Redesigning an antibody Fv against a molybdopterin synthase sulfur carrier subunit

The surface this antibody covers is made mostly of strands and their neighbouring loops, with charged and polar side chains next to a patch of aromatic and aliphatic ones. The target is the molybdopterin synthase sulfur carrier subunit from Actinomycetota.

Target sequence: MATLRLFASAREAAGCGSDTFPEKSVGALLDAAIGRYGTPFAEVLPTCRVWLNGEEADRETALQDSDEVAVLPPVSGGL

Starting Fv: VH: QVQLVESGPGRVKPSQTLSLTCTVSGDSISNEKARWNWIRQPAGKELEWIGRILSNGRANYNPSLKSRVTISVDRSKNEFSLTLNSVTAADTAVYFCGRISYVDHSAYWGQGTLVTVSS VL: AIQMTQSPSTLSASVGDRVTITCRASQDVYGMLAWYQQKPGKAPKLLIYDADELESGVPTRFSGSGSGTEFTLTISSLQPDDFASYYCQQLFQGGTFGRGTKVEIK

Co-folded model of the target and the binder:
């Protein structure tokens, strides 16, 4: 299982800060997360950077067990 | 309960290789939720993160040490290890191994082992 | 590398005081920040993960706050067991620690 970590507005939209997924690619994991968390998460996700084990990743990137995917919303200036 | 015990030589000569082993009990080194860490602390100084390894063998290292450090797992012994090449007196410290899991919201640390680099 | 500027370096306080310790990261760490307590000769003990989540078994007088680059550890009413050194660690890229804050008895 890979770990998904969620921060800021992505964490709020999902209702959790971490979760696990059996999917074997970043894209498949994010699609499964949309299904699990619903529309609020689906709306936040396109604004986010996606990170795999400390490096930027795209949807085609393969996942191994224990990999860590992070969903990183843009920095909010505090308004 | 998860326990971690550091082992290795207490003294290493300058320019030699420091090798430490962390023996894990109460959990599997293959635990997908675990992040296996090494940190160190010179006497009277701040904590320094050395690096971490995942059960899949993927590691991340402190950039200041990356050229000299390797962390690896031995699944058959339920251990992970630290290798630090070309040591100097600046590498004298207490070394701790640890298990961090963000999914379980837990951290377990060993009691530490002193390594002195001297002639 | 991400630098962590922790302040103050030393803090003198009395039992019952409210204690505040800050860490500033040189870049956004997305709340990937932990706080540790360490007593002399002992391993660090995790207090706070993900900037504001209390670790299991840690007293509720400890709290964390902050996001982006600015983070705060608060002890609402200092107890005798709380005289120790405190460290922040960013976990976004690598795992840089702050230089620590020693909380001493006044």

Numbering runs sequentially along each chain, with no antibody scheme. Binder residues are marked heavy or light; all others belong to the target. Every structure here is predicted, and every effect on binding is a model's judgement of the interface, with nothing measured. Each mutant is built on and compared with the reference, meaning the best design so far.

The first mutant is heavy R35H + heavy R58K + heavy V103L + light D50W. Heavy R35 hydrogen-bonds to the backbone of target S66, heavy V103 rests on T20, heavy R58 grazes N53 and D67, and light D50 grazes R5 and R11. Computed binding goes down. The model cannot place the mutant reliably, so the cause is open, though histidine may be too short to do the arginine's job.

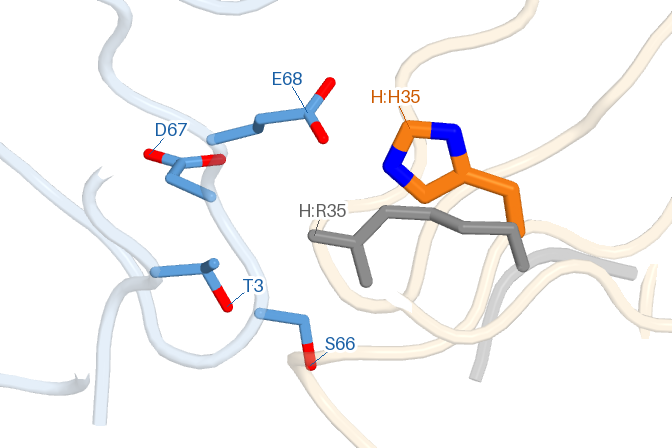
Heavy R35H, laid onto the reference pose near target T3, S66, D67 and E68, with the old side chain gray, the new one orange and target residues blue. Only one of the repeated predictions is pictured each time, with dashes for its possible hydrogen bonds; the text goes by what most predictions agree on, which may be fewer bonds.

Next is heavy N56L + light Y30M + light G31L + light L91H. Heavy N56 hydrogen-bonds to target D67 and the D65 backbone, light Y30 lies against L72, and the other two have no steady partner. The result is a drop in computed binding, with no dependable pose. Leucine cannot make the asparagine's side-chain hydrogen bonds, which is one possible cost.

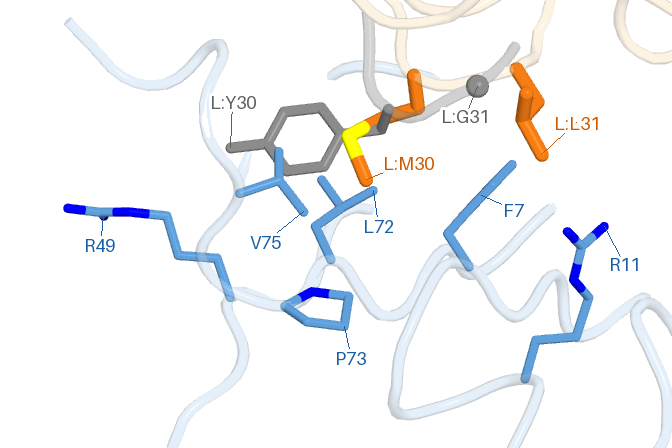
Light Y30M + light G31L near target F7, L72, P73 and V75.

Light Y30D + light G31S replaces the tyrosine on target L72 and the uninvolved glycine beside it. Computed binding falls, and the placement is uncertain. A carboxylate is probably a poor neighbour for leucine, but losing the glycine could also disturb the loop.

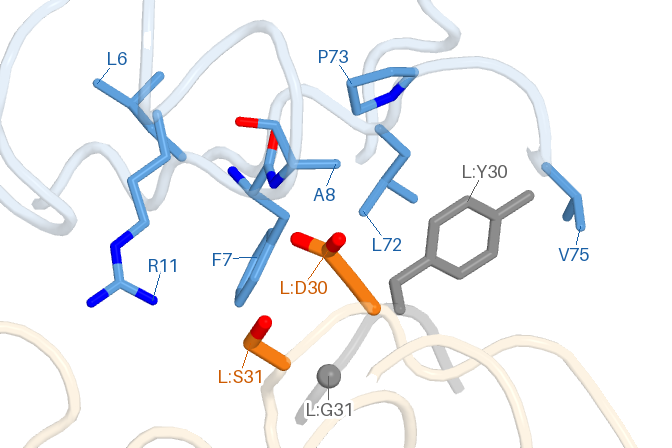
Light Y30D + light G31S, laid onto the reference pose near target F7, L72 and P73.

Heavy R35K + light Y30I + light G31Y + light F92L changes the arginine bonded to target S66, the same light-chain pair, and a phenylalanine lying on W51 and L72. Here computed binding goes down. No trustworthy complex emerges, so the four replacements cannot be separated.

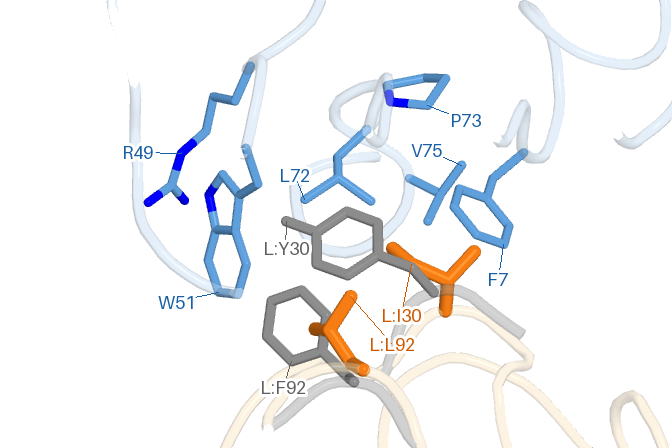
Light Y30I + light F92L near target F7, W51, L72 and P73.

In heavy S55Y + light D52E, the serine starts out hydrogen-bonded to target S66 and the aspartate has no steady contact. Computed binding declines, without a reliable pose. My guess is that tyrosine is too bulky so close to the target loop.

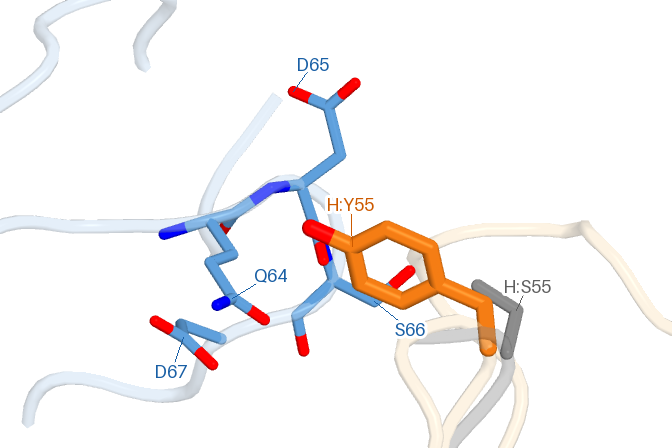
Heavy S55Y, laid onto the reference pose beside target Q64, D65, S66 and D67.

Now light F92L comes alone, replacing the ring on target W51 and L72. Computed binding goes up, and this becomes the reference. The leucine keeps W51 and touches F7 instead of L72. Heavy R58 gains contact with Q64 and heavy N60 bonds to the N53 backbone, while heavy E32 and heavy L54 lose packing on D65 and S66 respectively. A smaller hydrophobe may let the Fv settle differently. It also seems unlikely that this replacement alone sank the earlier mutant containing it.

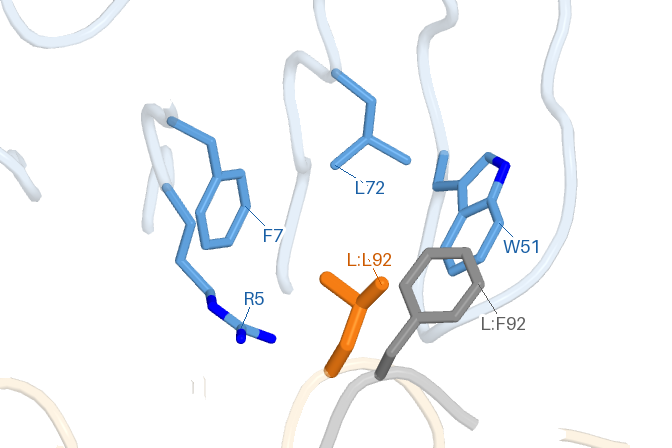
Light F92L among target R5, F7, W51 and L72.

The next mutant is heavy N31S + heavy E32S + heavy K33G + light L91E. Heavy E32 bonds to the target M1 backbone and touches S66, but sits near the like-charged D65. Light L91 makes a backbone hydrogen bond to R5, and the other two have no steady contacts. Computed binding holds about level, so the reference stays. The small heavy-chain residues only brush the target, and light E91 has no steady partner. Light D50 gains a salt bridge with R5, while heavy N60 and light Y30 lose hydrogen bonds, so gains and losses may cancel.

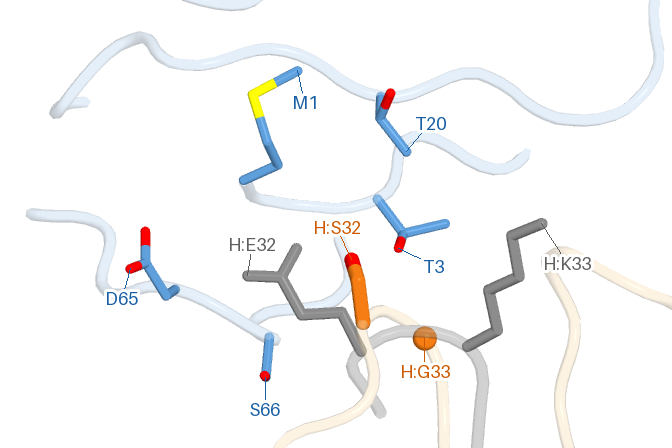
Heavy E32S + heavy K33G near target M1, T3, T20, D65 and S66.

Heavy N60Q + heavy S101N + light L91E + light L92F restores the original phenylalanine. Beforehand, heavy N60 bonds to the target N53 backbone, heavy S101 has no steady contact, light L91 bonds to R5, and light L92 touches F7 and W51. Computed binding rises, and all four are carried forward. The pose shifts: light F92 lies on W51 and L72 and adds a backbone hydrogen bond to W51, and heavy Y102 reaches T3. The other new side chains make little or no contact, so the gain is hard to assign. Whether leucine or phenylalanine suits light 92 apparently depends on its surroundings.

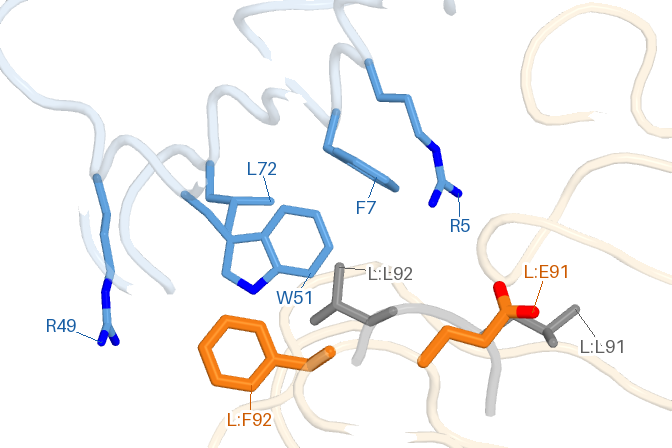
Light L92F + light L91E near target R5, F7, R49, W51 and L72.

Light E53L + light E55L removes one glutamate that forms a salt bridge with target R11 and another with no steady contact. Computed binding goes up sharply, making this the reference. Light L53 packs against R11, and light L55 stays off the target. Across the interface, heavy R35 gains hydrogen bonds to T3 and the S66 backbone and is no longer close to R5, although heavy R52 now is. Leucine can cover the aliphatic stem of an arginine, and thinning out an acidic loop may ease internal repulsion. Neither replacement is tested alone.

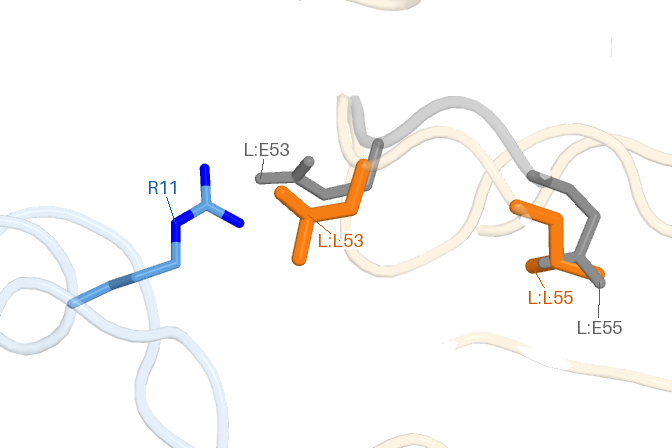
Light E53L + light E55L, with target R11.

Then comes heavy R35F + light Y30F. The arginine now bonds to target T3 and the S66 backbone and pairs with E68, while the tyrosine bonds to R49 and lies on L72 and P73. Computed binding drops steeply. Heavy F35 merely rests on E68, and light F30 keeps only L72. Both lose their polar contacts, and I suspect the arginine's network is the greater loss.

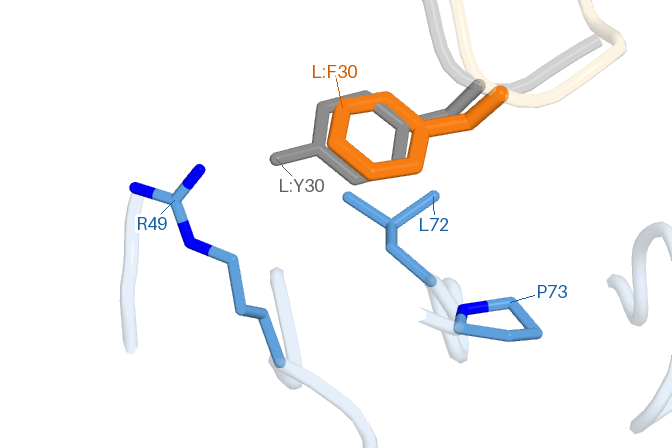
Light Y30F beside target R49, L72 and P73.

Heavy Y102M replaces a tyrosine that packs against target R5 and makes a backbone hydrogen bond to S18. This single replacement sends computed binding far down. Methionine still touches R5, but the S18 bond disappears, as do the heavy R35 bonds to T3 and S66. The flat ring probably braces this region in a way a flexible chain cannot.

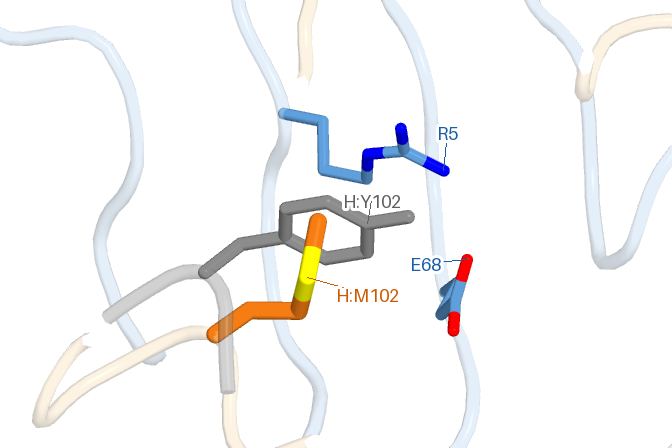
Heavy Y102M with target R5 and E68.

Light Y30V + light Y49F changes the tyrosine contacting target R49, L72 and P73, plus a framework tyrosine with no steady contact. Computed binding improves, and both join the reference. Light V30 keeps L72 and P73 without the R49 bond, and light F49 just brushes R5. The contacts do not explain the gain, but they suggest that the hydroxyl at light 30 is dispensable.

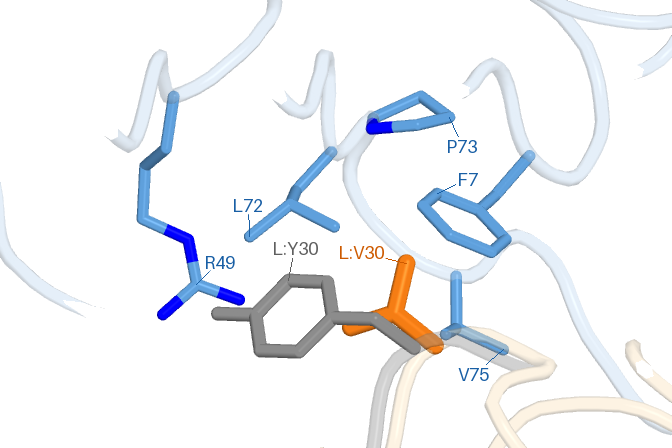
Light Y30V near target F7, R49, L72, P73 and V75.

Heavy R35E + heavy R52P replaces both arginines paired with target E68. The first also bonds to T3 and S66, and the second sits near R5. There is a large fall in computed binding. The Fv adopts a different pose, with heavy E35 at C16 and G17 and heavy P52 making no steady contact. An acid facing E68 would likely be repelled, and proline may distort its loop.

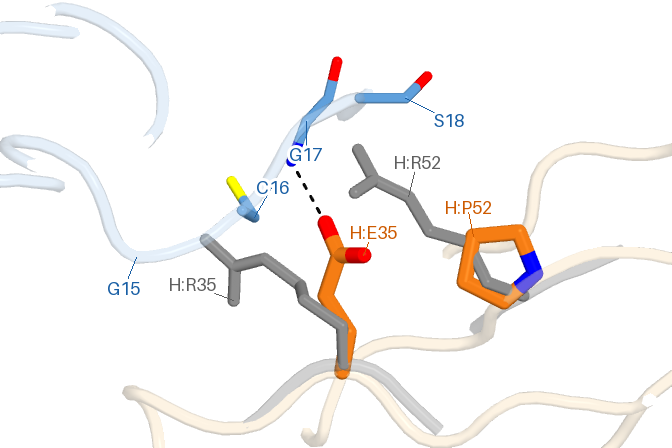
Heavy R35E + heavy R52P near target G15, C16, G17 and S18, with the old binder laid onto the new pose.

Heavy E32Y + heavy V103H + light V30Y + light F92Y puts rings at four sites. Heavy E32 contacts target M1, D65 and S66, heavy V103 grazes T3, S18 and T20, light V30 covers L72 and P73, and light F92 covers R49 and W51. Computed binding is essentially unchanged, and the reference stands. Heavy Y32 spreads over M1, T3, T20 and S66, heavy H103 bonds to S18, light Y92 bonds to R49, and light Y30 keeps the valine's partners. Heavy Y102 loses its S18 bond, which may offset the additions.

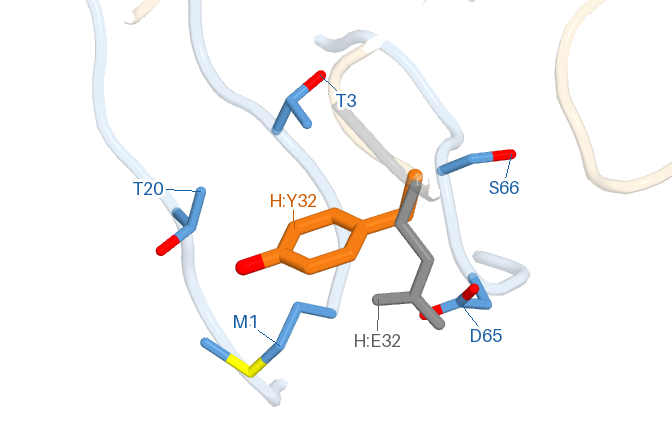
Heavy E32Y among target M1, T3, T20, D65 and S66.

Heavy R35S + light E91D shortens the arginine serving target T3, S66 and E68, and a glutamate with no steady contact. Computed binding goes down a long way, and no pose is convincing. Serine has neither the reach nor the charge of arginine, making it the likelier cause.

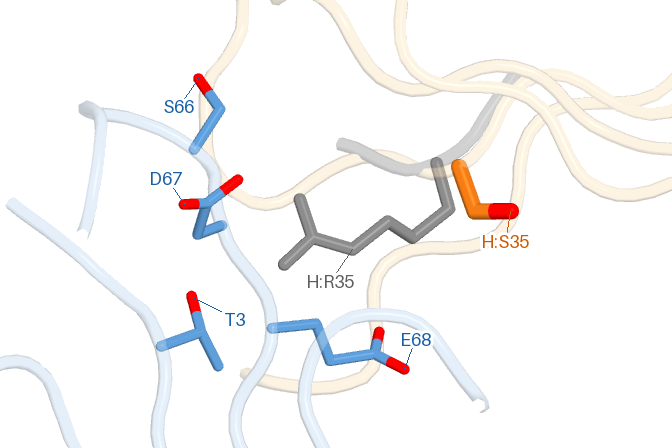
Heavy R35S near target T3, S66, D67 and E68.

Heavy R35Y + light D28M + light V30W + light G31E changes that same arginine, the aspartate on target V75, the valine on L72 and P73, and the uninvolved glycine. Computed binding ends up much lower. Light M28 keeps V75, light W30 reaches F7 and bonds to the P73 backbone, and light E31 touches F7 and bonds to the A8 backbone. Heavy Y35 hydrogen-bonds to E68, but the salt bridge and the T3 and S66 bonds are gone. The added light-chain contacts seemingly cannot make up for that.

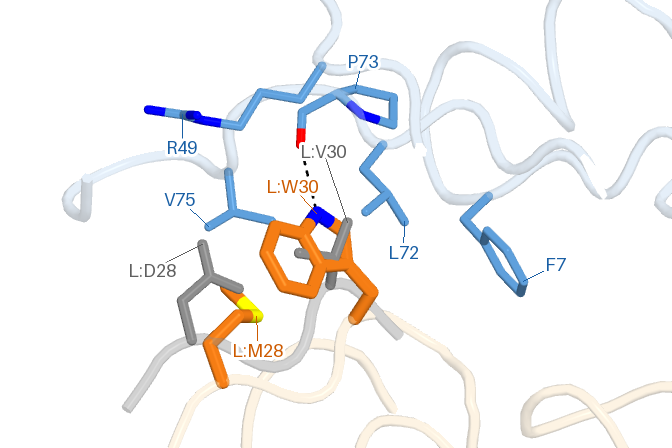
Light V30W + light D28M near target F7, L72, P73 and V75.

The best design is therefore the reference reached with light Y30V + light Y49F. In all it carries heavy N60Q + heavy S101N + light Y30V + light Y49F + light E53L + light E55L + light L91E. Its computed binding is far above the start, and its interface is confidently predicted.

Final Fv: VH: QVQLVESGPGRVKPSQTLSLTCTVSGDSISNEKARWNWIRQPAGKELEWIGRILSNGRAQYNPSLKSRVTISVDRSKNEFSLTLNSVTAADTAVYFCGRINYVDHSAYWGQGTLVTVSS VL: AIQMTQSPSTLSASVGDRVTITCRASQDVVGMLAWYQQKPGKAPKLLIFDADLLLSGVPTRFSGSGSGTEFTLTISSLQPDDFASYYCQQEFQGGTFGRGTKVEIK

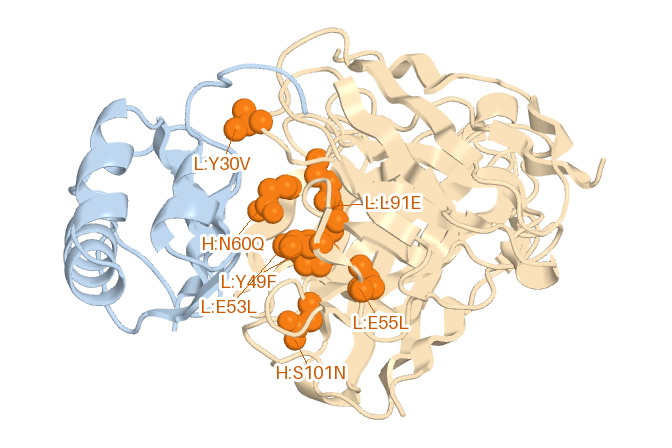
The whole final complex, with the target pale blue, the binder pale orange and side chains that differ from the start as orange spheres.

For this target, the predictions favor arginine at heavy 35, bridging T3, S66 and E68 with heavy R52 alongside, and tyrosine at heavy 102 against R5. Every mutant replacing heavy R35 loses computed binding, although none changes it alone. The target's Q64 to D67 loop is held by polar side chains at heavy S55, N56 and R58. On the light chain, the favored arrangement has acids at 50 and 52 for target R5 and R11, leucines at 53 and 55, and hydrophobic residues at 30, 32 and 92 over F7, W51, L72 and P73.

Heavy 32 and 103 look tolerant. The predictions argue against losing the positive charge facing E68 or the ring at heavy 102 and, less firmly, against bulk at heavy 55, an acid at light 30 or replacing light G31. Extra contacts alone do not ensure better computed binding.